Mutating a nanobody against a UPF0102 protein

The target was the UPF0102 protein GCM10011354_19340 from Nitriliruptoria.

Target sequence: MDTNGTCTRPLPATALAGGTRALGRLGEDLAAQHLQADDRLEIVARNWRLSAGELRGELDLVALDHRTGTVVVCEVKTRRDAQHFGGALQAVGPRKRARLRALTGAFLCEAGLGLPHARIDLVAVDLGRHPVLHHVRDAL

Starting nanobody, numbered sequentially like the target: DVQLVESGGGLVQPGGSLRLSCAASESSISRYAMAWYRQGPGEQRELVAVITSRRLIMYADSVKGRFTISRDNAKNMVYLLMSNLRPEDTAVYYCNRANEDPWGQGTQVTVSS

All structures and binding effects described here were computed, and none was measured.

The first mutant carried N99D and E100H in CDR3, and its predicted binding improved over the starting design. The nanobody's N99 had only packed against target I43. D99 kept that contact and added hydrogen bonds to target Q36 and, through the backbone, R46. H100 merely grazed R46, as E100 had, and framework D61 stopped packing against target E110. The new hydrogen bonds plausibly drove the gain, although the mutations were not separated. Both were kept in the new running best.

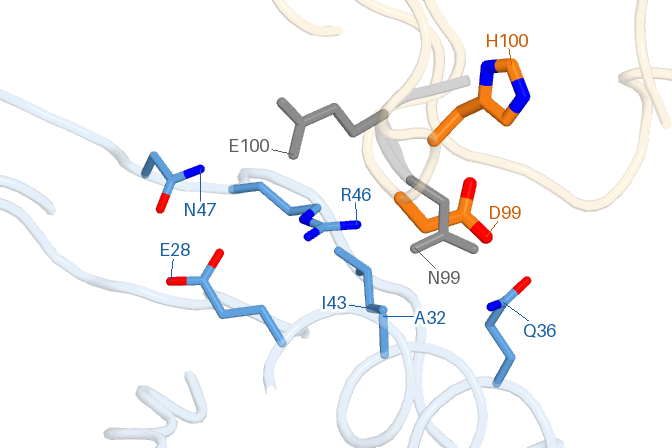
N99D and E100H near target Q36, I43 and R46, with old side chains gray, new ones orange and target residues blue. The close-ups each come from a single predicted structure, whose polar contacts are dashed; the text follows the consensus of the predictions, so the two can differ.

Against the target, S53R in CDR2 with A98L in CDR3 made for a far worse predicted binder, with no reliable pose. The nanobody's S53 had hydrogen bonded to target E42 through both side chain and backbone, while A98 had rested against target V44. Arginine can pair with glutamate and leucine with valine, but both are much larger than the residues they replaced, so crowding was a possible cause. The running best stayed unchanged.

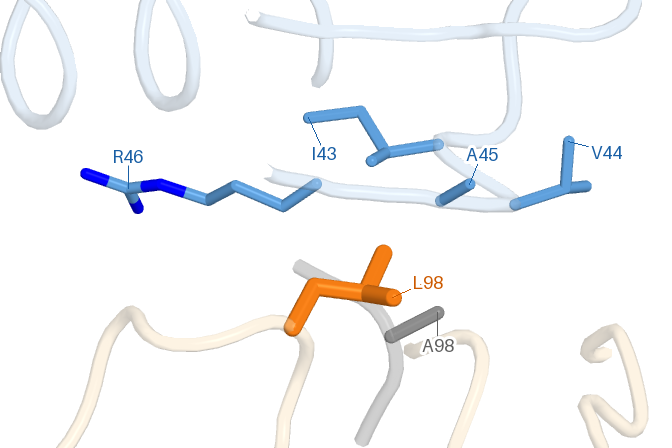
A98L beside target I43, V44, A45 and R46.

The modelled interface for Y32P in CDR1 with A98V was likely far worse than that of the running best, and no convincing complex emerged. Y32 had only brushed target Q36 and E42, but its neighbor A33 made a backbone hydrogen bond to E42, which a rigid proline could have disturbed. Alternatively, even valine may have been too bulky against target V44. Neither mutation was retained.

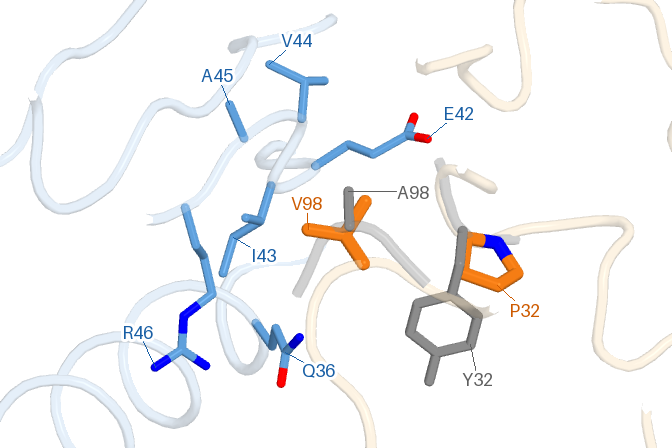
A98V and Y32P with target Q36, E42, I43 and V44.

In our computational screen, R31K in CDR1 with R54Y in CDR2 was predicted to weaken binding greatly, leaving the nanobody without a dependable placement. R31 had lain at the fringe of target E42, and R54 had packed against target H66. Lysine preserved the charge at 31, whereas tyrosine replaced a flexible cation with a stiff ring. That made R54Y the more natural suspect, though the pair could not prove it. Both were dropped.

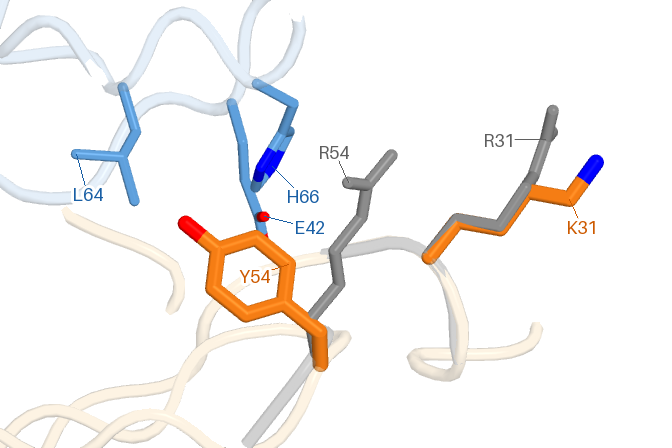
R54Y and R31K laid onto the earlier design's pose, near target E42, L64 and H66.

Our calculations indicated that R54K with I57A, both in CDR2, favored complex formation with the target. K54 packed against target H66 just as arginine had, keeping a positive charge on a slimmer side chain. I57 had made no steady contact, while A57 lightly touched target A111 and L113. Trimming these side chains may have let the loop settle more comfortably, but such small contact changes left the cause uncertain. Both mutations joined the running best.

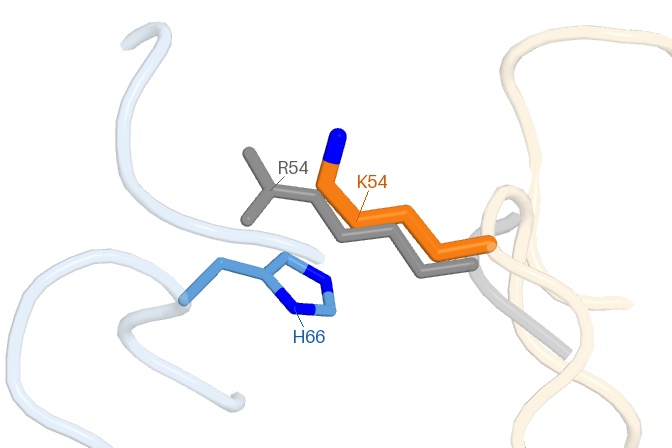
R54K beside target H66.

With D101G in CDR3, predicted binding improved over the running best. D101 had formed a salt bridge with target R25 and a hydrogen bond to target N47, and glycine made no lasting contact. The nanobody's H100 now packed against target R46, while D99 lost some packing against Q36 but kept its hydrogen bond. Glycine's backbone freedom perhaps helped the loop fit. Exposed salt bridges also compete with water and can be worth less than they appear. D101G was carried forward.

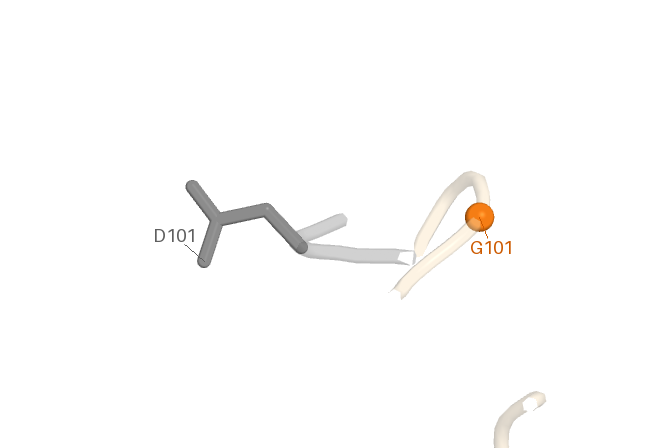
D101G with the old binder laid onto the new pose, and no target residue close enough to be drawn.

S53N with D99L made for a far worse predicted binder, which docked differently. S53 had held target E42, and D99 had engaged target Q36, I43 and R46. In the new pose, N53 made a backbone-to-backbone hydrogen bond with target H66 and packed against H66 and R67, while L99 lay on target V44 and A111. Leucine has no side-chain hydrogen bonding groups and may have preferred that hydrophobic patch, but either mutation could have prompted the move. The running best was unchanged.

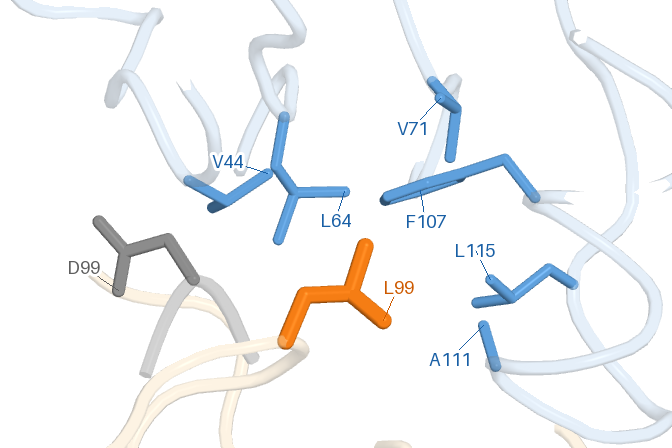
D99L with the old binder laid onto the new pose, near target V44, F107 and A111.

For T52N in CDR2 with A98Q, the computed interface was likely far worse than that of the running best, and the pose was unresolved. T52 had made glancing contacts with target E42, V44 and L64. Glutamine at 98 brought a long polar side chain to where a methyl group had met V44. Leucine, valine and glutamine had now all fared badly there, suggesting a tight space, although each came with a second mutation. This pair was discarded.

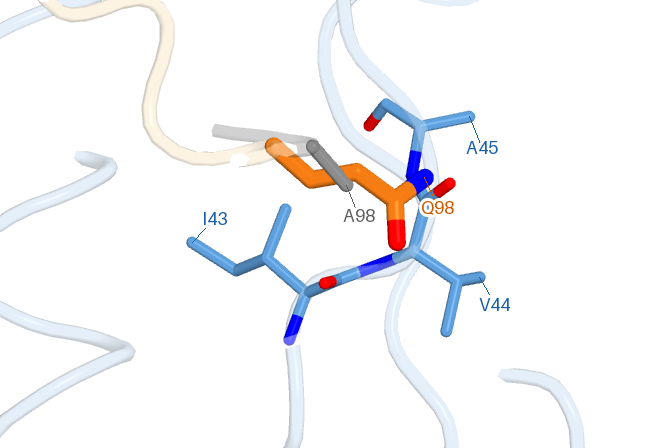
A98Q laid onto the earlier design's pose, beside target I43, V44 and A45.

In our screen, R31Y alone was predicted to weaken binding. R31 had only skimmed target E42, and Y31 made no steady contact. Charge acts over a distance, so the arginine may have contributed a loose attraction to this acidic part of the target that neutral tyrosine could not supply. R31 was retained.

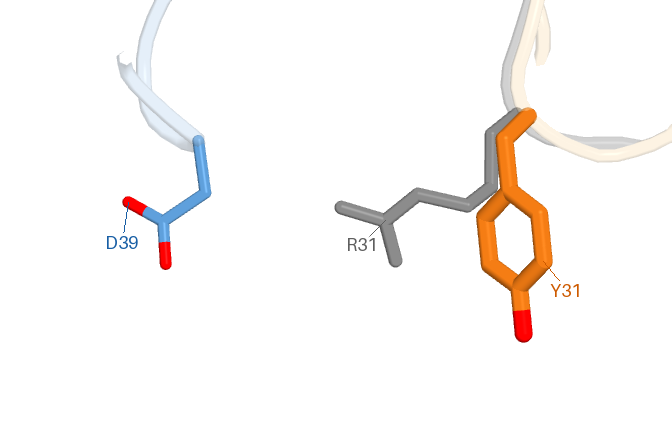
R31Y near target D39.

Our calculations indicated that V50Y in CDR2 strongly disfavored complex formation, and they yielded no trustworthy pose. The nanobody's V50 had packed against target V44, as had A33 and A98. A large ring probably could not fit within this cluster of small hydrophobic side chains. Because the mutation came alone, the loss could be assigned to this position, and valine stayed.

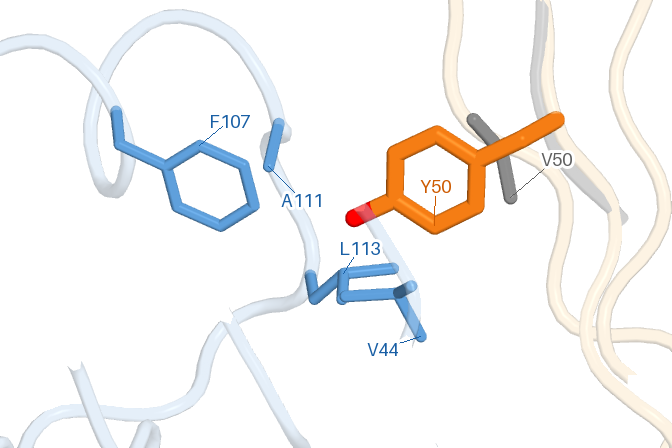
V50Y laid onto the earlier design's pose, with target V44, F107, A111 and L113.

With Y32W in CDR1 and L56E in CDR2, predicted binding deteriorated versus the running best. W32 packed against target Q36, which tyrosine had only brushed. L56 had lightly touched target L113, and E56 grazed L64, H66 and L113. Elsewhere, the nanobody's K64 and H100 gained hydrogen bonds to the backbones of target C109 and R46, respectively, and H100 packed against N47, while D61 lost its backbone hydrogen bond to E110. Placing a carboxylate beside target leucines may have cost more than the added contacts repaid. Neither mutation was kept.

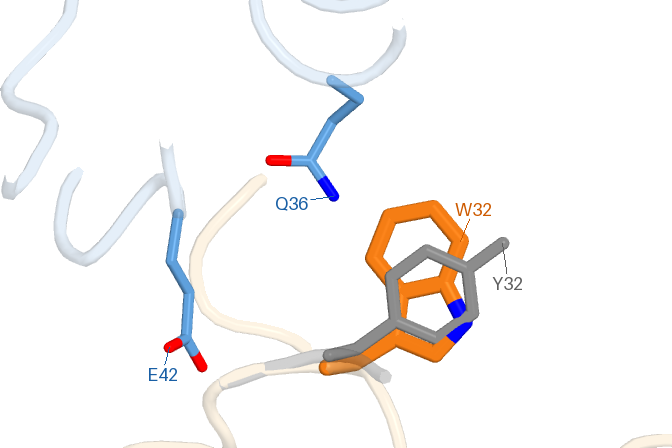
Y32W beside target Q36 and E42.

R97K with D99N, both in CDR3, made for a worse predicted binder. R97 had just reached target Q36, whereas K97 made no steady contact. N99 still packed against target I43 and hydrogen bonded to Q36 and R46, and framework K64 gained a hydrogen bond to the backbone of target C109. With the contacts so similar, losing aspartate's negative charge near R46 was one possible explanation, in keeping with the first mutant, though R97K could also have contributed. The running best stood.

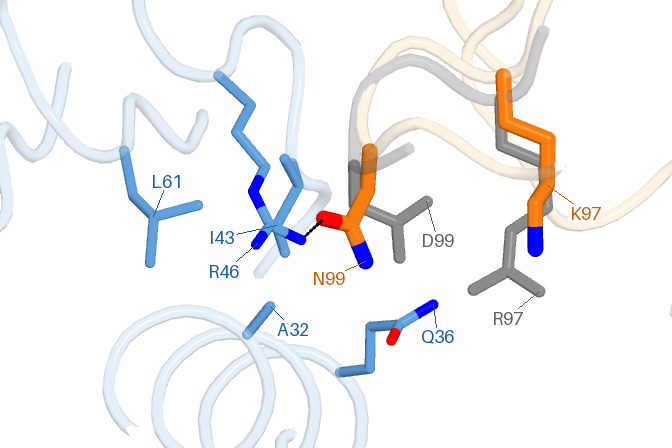
D99N and R97K near target Q36, I43 and R46.

The modelled interface for K54R with D99N was likely far worse than that of the running best, with no well-defined docking. K54 had lain against target H66, and D99 against target Q36, I43 and R46. Both mutations restored residues that had supported a pose in the starting design, so the contacts did not explain a loss this large. Their effect may have depended on the other mutations acquired since. K54 and D99 remained.

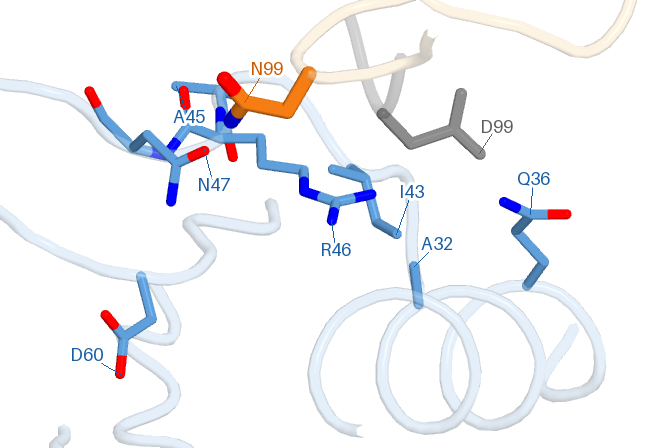
D99N laid onto the earlier design's pose, near target Q36, I43 and R46.

In our screen, S53G with R97Y was predicted to weaken binding sharply, and the complex could not be placed with confidence. Glycine removed the hydroxyl that had hydrogen bonded to target E42 and could also have loosened CDR2. Tyrosine replaced the arginine at the edge of target Q36 with a neutral ring. Either could have been responsible, and both were set aside.

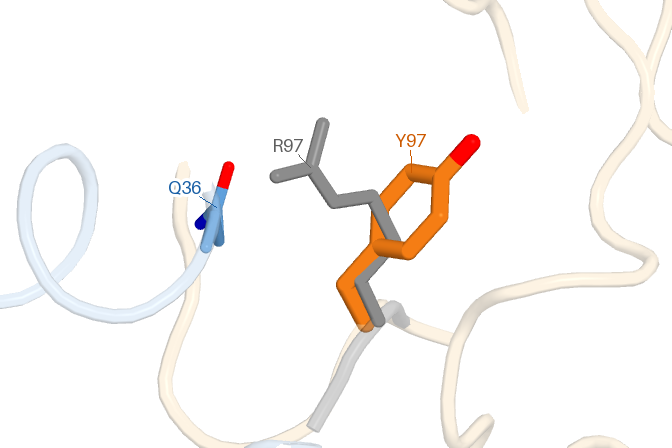
R97Y laid onto the earlier design's pose, beside target Q36.

Our calculations indicated that S53N with R97T strongly disfavored complex formation, again without a credible pose. Asparagine can donate hydrogen bonds, but its longer reach may not have reproduced serine's fit to target E42. Threonine was probably too short to reach target Q36 as R97 had. Every mutant that replaced S53 had lost or changed the pose, although none tested that position alone. The running best was unchanged.

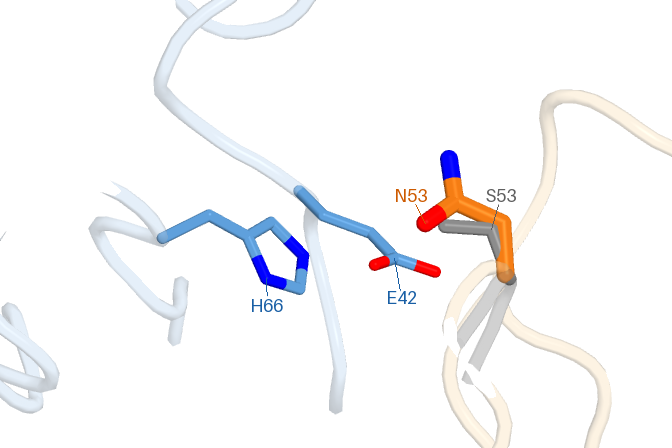
S53N near target E42 and H66.

The overall best design carried R54K, I57A, N99D, E100H and D101G. It was predicted to bind far better than the starting nanobody, with a confidently modelled interface.

Final sequence: DVQLVESGGGLVQPGGSLRLSCAASESSISRYAMAWYRQGPGEQRELVAVITSKRLAMYADSVKGRFTISRDNAKNMVYLLMSNLRPEDTAVYYCNRADHGPWGQGTQVTVSS

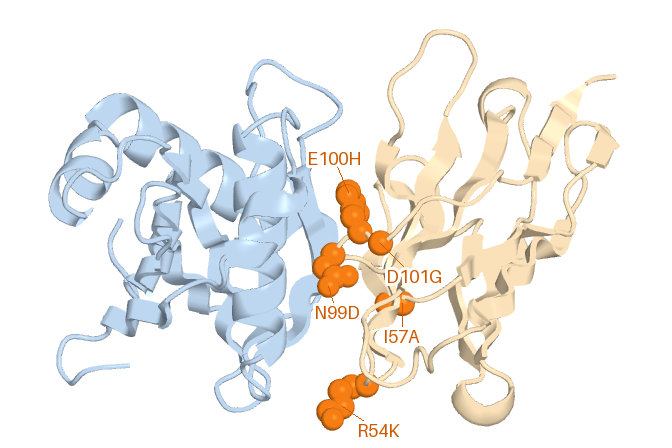
The whole final complex, with the target pale blue, the binder pale orange and side chains that differ from the start as orange spheres.

The predictions favored a binder fitted closely to the target strand running from E42 to R46. Target V44 was best met by small hydrophobic side chains, the nanobody's A33, V50 and A98. Target E42 took hydrogen bonds from S53 and the backbone of A33. In CDR3, the favored arrangement had aspartate at 99 engaging target Q36, I43 and R46, histidine at 100 against R46, and glycine at 101. Around this core, the nanobody's K54 packed against target H66, hydrophobic M58 covered target A111 and L113, and framework Q44 hydrogen bonded to target R49, as D61 and K64 did to E110.

The predictions disfavored an aromatic ring at binder position 50 and tyrosine in place of R31. With less certainty, because the mutations came in pairs, they also argued against enlarging A98, replacing S53 or R97, removing the charge at 99, and putting an acid at 56. Close fit appeared to matter more to this target than additional contacts.